A binder aimed at the active-site face of a thioredoxin has to grip a shallow surface built largely from loops. Exposed nonpolar side chains lie among acidic residues and backbone groups, so covering the greasy patches also means displacing water from polar atoms that need new partners. The target here is the thioredoxin of Candidatus Berkelbacteria, and the binder is a nanobody.

Target sequence: MNENIELLDFYAEWCGPCQMMKPIIEELEKEIGDKVKITKVNVDENQNLASEYEVMSLPTFIIKKDKQIVDKISGEISKSELMKKLV

Starting nanobody: QVQLVESGGGLVQPGGSLRLSCAASGSPGGIYYSGWYRQAPGKQRELVAHIYADGYIIYADSVKGRFTISRDNAKNTVYLQMNSLKPEDTAVYYCNEAYKTYTDDTDGWSGVEFSWGQGTQVTVSS

Here is the predicted structure of the unmutated complex.
């Protein structure tokens, strides 16, 4: 297991597909939150961070390993597909 | 392919008014919302207003009652009427539009994609 895995979940309250992902992210947090740091980023409250990661679509999931971006996923994604990218 | 061009910024006295325009060119089909954001020096960009395709409107609390967003679909143009301007409204104003995106694996839309304008400066001088 890699202890330095982060998932950044960029979302907005007005984003319907982002709301559909919410229970999926909650399930992931329960299952692997002790192994993957999950950070939920509301882009309307964190525009600097969204700009830093060049987030031009929502939802956007960024996976970092040892502080390096290894994947950037745009749009809804199944729990199983997202889990594959984290393990 | 969608290009957004803002206009209408400038220098205005406190209590004055400005009207910003944002004209879209290209293929703007599938619009989810049009909107305005602003960024003051040293601050992060913040939401000002969204107008959704069905006509629903959201304003930031700091501008409610003073600003009005509207859209002319025939001209593919969104407007921001700014009244009772205050020094704290000084910022670069950016228009943006969000477009629904779809994948074969979802029933309905799967996300949104943004286009942003270049920004127009609004300065409210004391």

All structures are computed, and whether an edit helps or hurts binding is a prediction that no experiment has checked. Residues are numbered sequentially along each chain, without an antibody numbering scheme. Each round edits the current lead, initially the starting nanobody, which the model cannot place on the target with confidence.

Round 1 puts aspartate in place of the binder's Gly111, in CDR3, and is disfavored by the calculation. The edit adds negative charge and restricts a flexible backbone, but neither version has a reliable pose, so no contact explains the result.

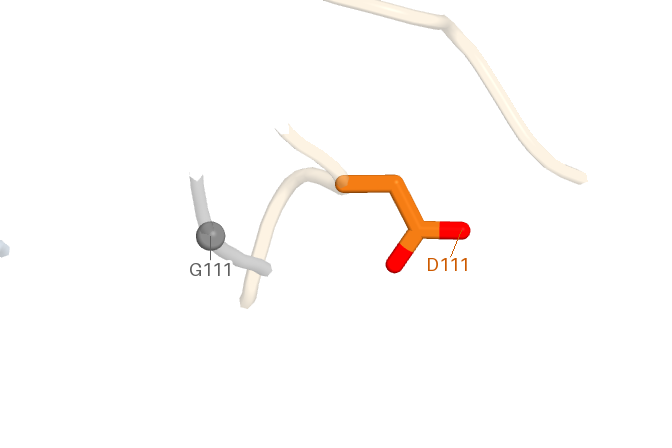
Aspartate in place of Gly111, with no target residue near enough to draw; close-ups show the old side chain in gray, the new one in orange and target residues in blue. Throughout, dashed lines are the polar contacts of just the one model drawn; the text goes by what most predictions agree on, which may be fewer bonds.

Round 2, glutamine in place of Phe114 in CDR3, is expected to give a weaker binder. An aromatic ring becomes a polar amide. Losing nonpolar surface may matter, though the binding mode is uncertain before and after.

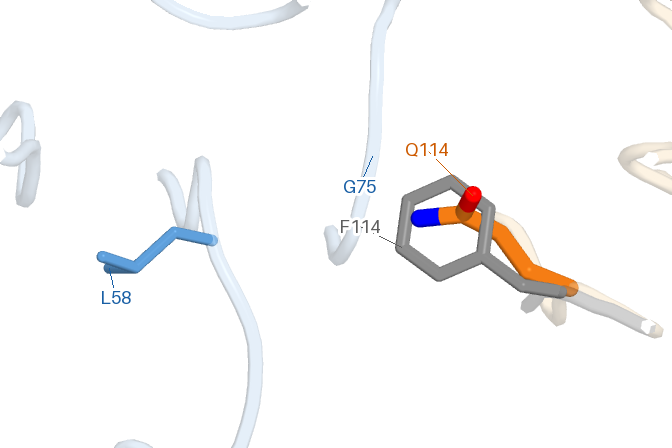
Glutamine in place of Phe114, with target Leu58 and Gly75.

In round 3, tyrosine in place of Ser110 in CDR3 is predicted to destabilize the complex. The hydroxyl now sits on a much larger side chain, and the nanobody still finds no settled position.

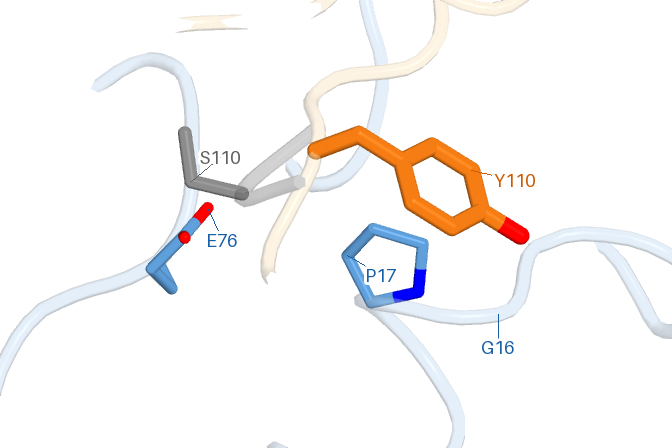
Tyrosine in place of Ser110, with target Gly16, Pro17 and Glu76.

Round 4 combines glutamate in place of Ser110 with leucine in place of Val112, and the calculation disfavors the pair. CDR3 gains both charge and bulk. There are no dependable contacts, and the effects of the two edits cannot be separated.

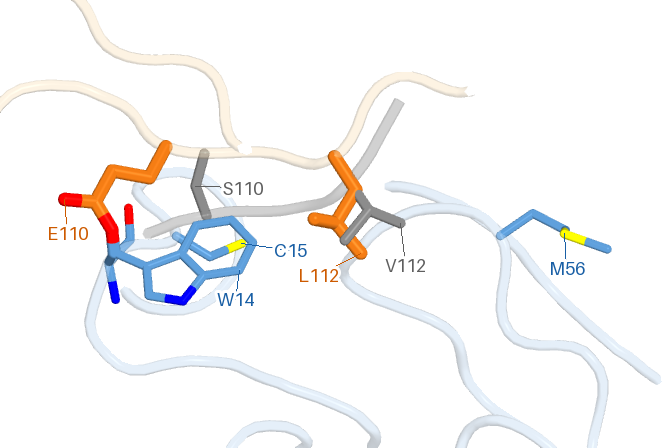
Leucine in place of Val112 and glutamate in place of Ser110, with target Trp14, Cys15 and Met56.

With tryptophan in place of Phe114, round 5 is expected to yield a weaker binder. The larger ring system offers more surface to bury, yet no convincing pose emerges.

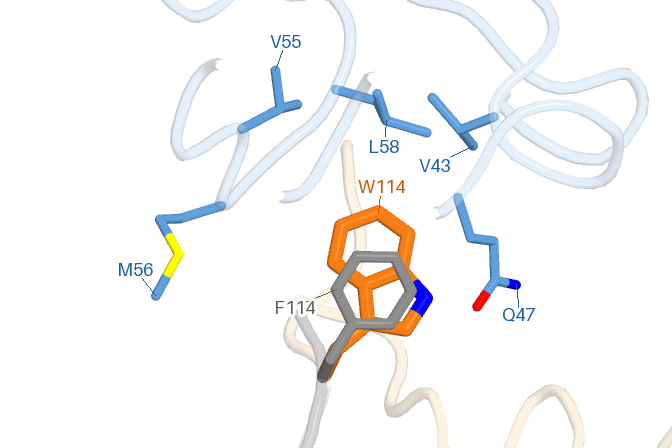
Tryptophan in place of Phe114, near target Val55, Met56 and Leu58.

Round 6 tries phenylalanine in place of Ser110, which is predicted to destabilize the complex. Placement remains uncertain. Since tyrosine fares similarly, its hydroxyl is probably not the sole problem at this position.

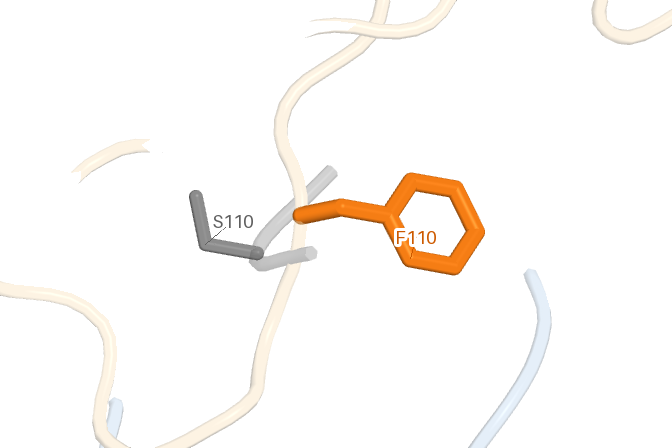
Phenylalanine in place of Ser110, with no target residue close enough to show.

Asparagine in place of Gly111, in round 7, is disfavored by the calculation. Both a neutral amide and an acid have now lost to glycine. The loop may need glycine's flexibility, but there is no trustworthy structure to support that inference.

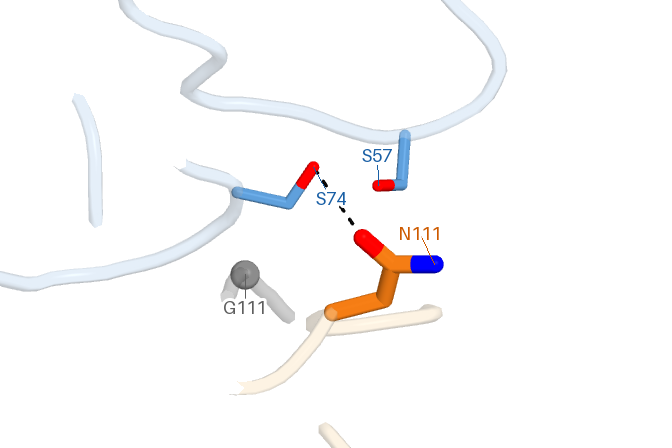
Asparagine in place of Gly111, with target Ser57 and Ser74.

Round 8 moves to CDR1 with arginine in place of Tyr32, and a weaker binder is expected. A long cationic side chain could in principle pair with the target's acids, but the model establishes no such contact or any firm pose.

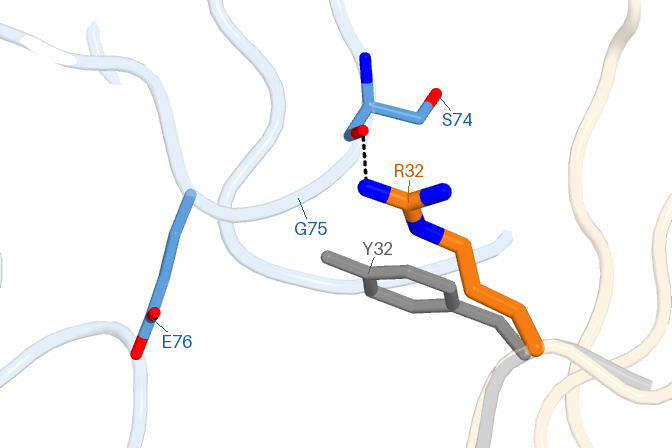
Arginine in place of Tyr32, with target Ser74, Gly75 and Glu76.

In round 9, tryptophan in place of Tyr32 and asparagine in place of Ser110 are together predicted to destabilize the complex. Both side chains grow while keeping some ability to hydrogen-bond. The pose stays unresolved, leaving the cause open.

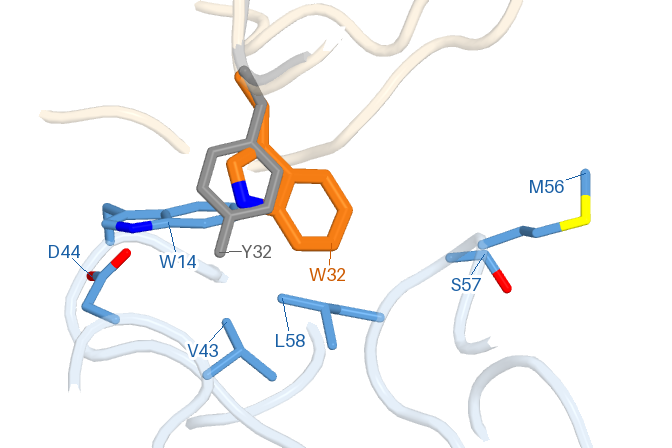
Tryptophan in place of Tyr32, with target residues including Trp14, Asp44 and Met56.

Round 10 pairs arginine in place of Glu113 with isoleucine in place of Phe114, a combination the calculation disfavors. It reverses a charge in CDR3 and swaps the neighboring ring for a β-branched side chain. Again no reliable contacts account for the outcome, and the current lead is still the starting nanobody.

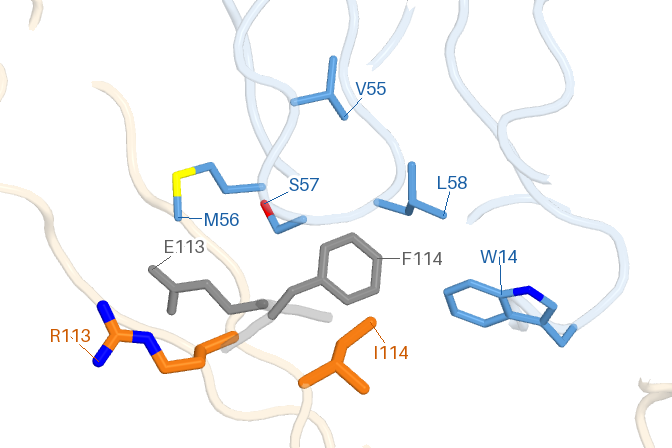
Isoleucine in place of Phe114 and arginine in place of Glu113, with target Trp14, Met56 and Leu58.

Round 11 puts leucine in place of Tyr33, in CDR1, and is expected to give a much stronger binder. Where the tyrosine design had no defined interface, Leu33 rests against the target's Trp14. A compact, nonpolar side chain plausibly fits beside this indole where a longer phenol could not.

This design becomes the current lead, and its pose can be interpreted. The binder's Tyr32, His50, Ala98 and Val112 also gather around target Trp14. In CDR3, the backbones of Ser110, Val112 and Phe114 hydrogen-bond to those of target Glu76, Leu58 and Met56, respectively.

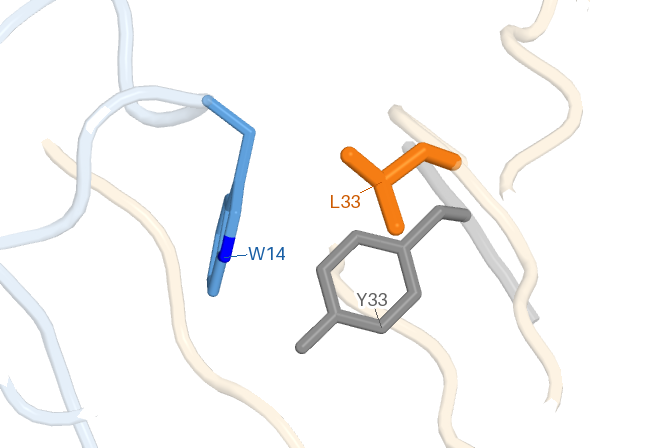
Leucine in place of Tyr33, with target Trp14.

Round 12 introduces leucine in place of His50, in CDR2, and leucine in place of Val112; the pair is predicted to destabilize the complex severely. In the current lead, His50 lies against target Trp14, while Val112 touches both Trp14 and Leu58 and makes its backbone hydrogen bond. The variant loses the defined pose. Removing a flat ring or crowding the valine's space could each be responsible.

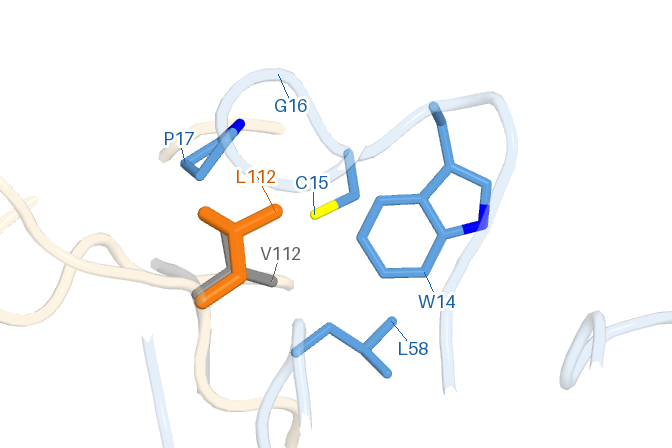
Leucine in place of Val112, overlaid on the earlier pose with target Trp14, Cys15, Pro17 and Leu58.

Leucine in place of Ala98 and aspartate in place of Ser110, both in CDR3, make up round 13 and are strongly disfavored by the calculation. Ala98 had its methyl group against target Trp14, and Ser110 was paired with the backbone of Glu76. Afterwards the nanobody cannot be placed reliably. Leucine may be too large for the alanine's niche, and aspartate may be repelled by Glu76, but neither edit is tested alone.

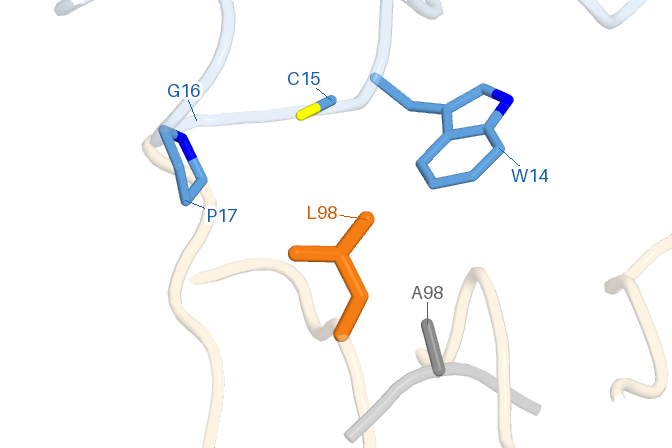
Leucine in place of Ala98, with target Trp14, Cys15, Gly16 and Pro17.

Round 14, serine in place of Tyr32, is expected to produce a far weaker binder. The tyrosine both leans on target Trp14 and hydrogen-bonds to its backbone, and without it the pose dissolves into uncertainty. Serine keeps a hydroxyl but probably lacks the reach for that bond, and it has no ring to pack with.

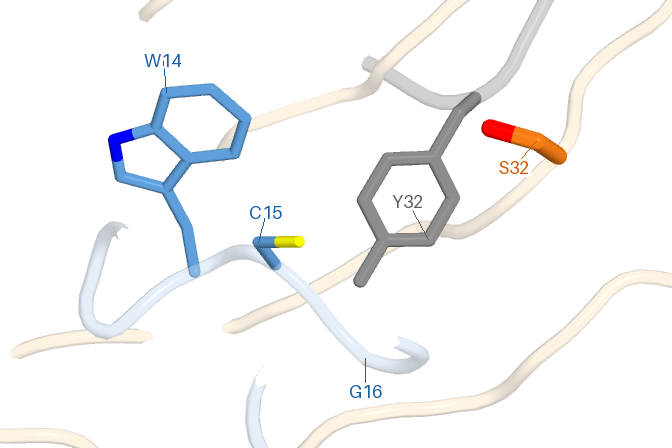
Serine in place of Tyr32, with target Trp14, Cys15 and Gly16.

Round 15 revisits tryptophan in place of Phe114, now with Leu33 present, and the complex is predicted to be greatly destabilized. Phe114 lies along target Met56, Ser57 and Leu58, with its backbone bonded to Met56. No dependable pose survives the edit, which suggests that the indole is too bulky to fit while that backbone pairing holds.

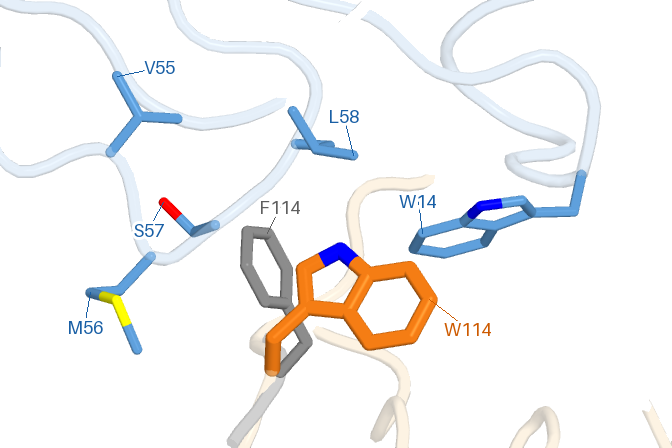
Tryptophan in place of Phe114, overlaid on the earlier pose with target Met56, Ser57 and Leu58.

Round 16 puts leucine in place of Phe114 and is favored by the calculation. The backbone hydrogen bond to target Met56 persists, while the side chain gives up packing on Met56 and Ser57, keeps Leu58 and gains Trp14. Moderate size and nonpolar character seem to suit this spot, consistent with the poorer showing of tryptophan and glutamine. The earlier isoleucine says little, since it came with a charge reversal and without Leu33. Leu114 joins Leu33 in the current lead.

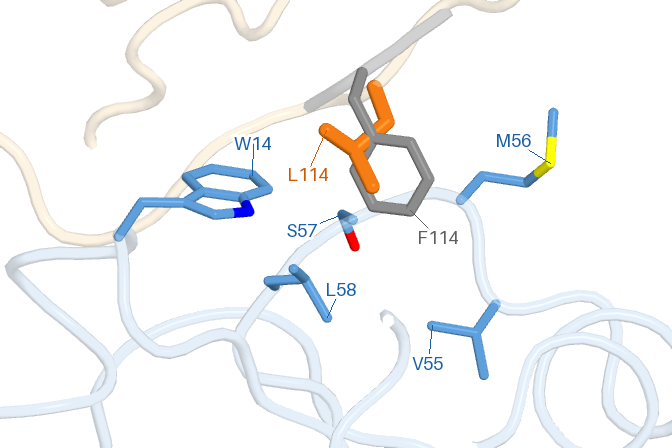
Leucine in place of Phe114, with target Trp14, Met56, Ser57 and Leu58.

In round 17, phenylalanine in place of His50 and phenylalanine in place of Trp109, in CDR3, are together predicted to stabilize the complex. Phe50 packs against target Trp14 as histidine did, with a less polar ring. Trp109 covered target Gly16 and Pro17, whereas Phe109 meets only Pro17. Elsewhere, the binder's Tyr32 gains a hydrogen bond to the backbone of Gly16, and its Tyr52 gains one to the backbone of Trp14. The smaller ring at 109 may let the loops settle closer, though the credit belongs to the pair, and both edits are kept.

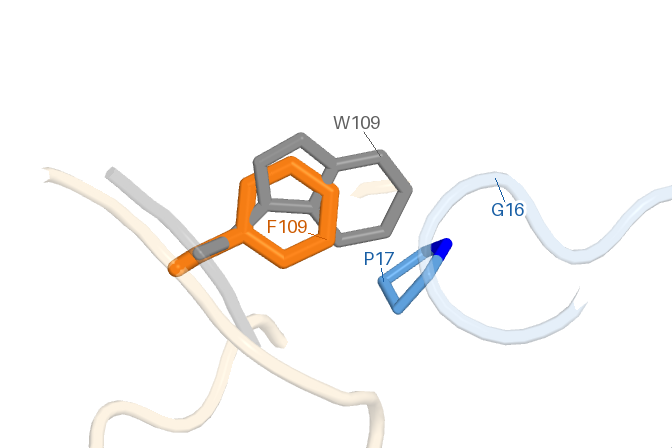
Phenylalanine in place of Trp109, with target Gly16 and Pro17.

The best design overall carries Leu33, Phe50, Phe109 and Leu114. It has a confidently modelled interface and is expected to be a much stronger binder than the starting nanobody.

Final sequence: QVQLVESGGGLVQPGGSLRLSCAASGSPGGIYLSGWYRQAPGKQRELVAFIYADGYIIYADSVKGRFTISRDNAKNTVYLQMNSLKPEDTAVYYCNEAYKTYTDDTDGFSGVELSWGQGTQVTVSS

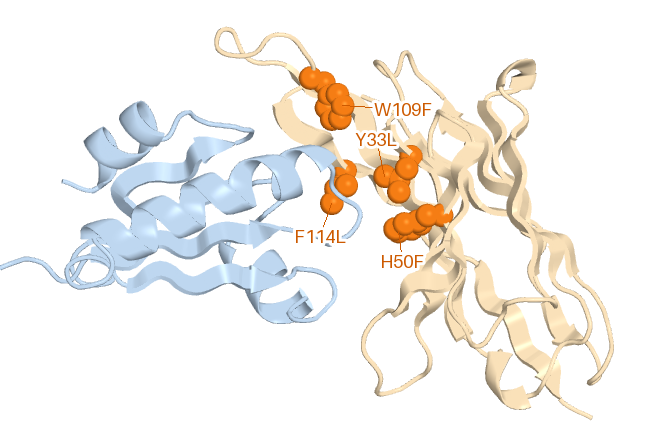
The final complex, with the target in pale blue, the binder in pale orange and side chains that differ from the start as orange spheres.

The predictions favor, above all, a close-fitting nonpolar enclosure for target Trp14. The binder supplies it with leucines at 33 and 114, phenylalanine at 50, a small alanine at 98 and a valine at 112 that also contacts target Leu58. Beside this enclosure, Phe109 covers target Pro17.

The modelled interface also gives the site's polar groups partners. Binder Tyr32 reaches the backbone of target Trp14 and Gly16, and Tyr52 reaches that of Trp14. CDR3 positions 110, 112 and 114 pair backbone to backbone with target Glu76, Leu58 and Met56. From the framework, which is unedited, Tyr37 hydrogen-bonds to target Trp14 and Asp44, and the backbone of Arg45 bonds to Gln47.

The clearest things to avoid, by these calculations, are tyrosine at 33, tryptophan at 114 and shortening Tyr32 to serine. Keeping Ala98, Ser110, Gly111 and Val112 is also favored, more tentatively, because their larger or acidic replacements come only in paired edits or in designs without a reliable pose.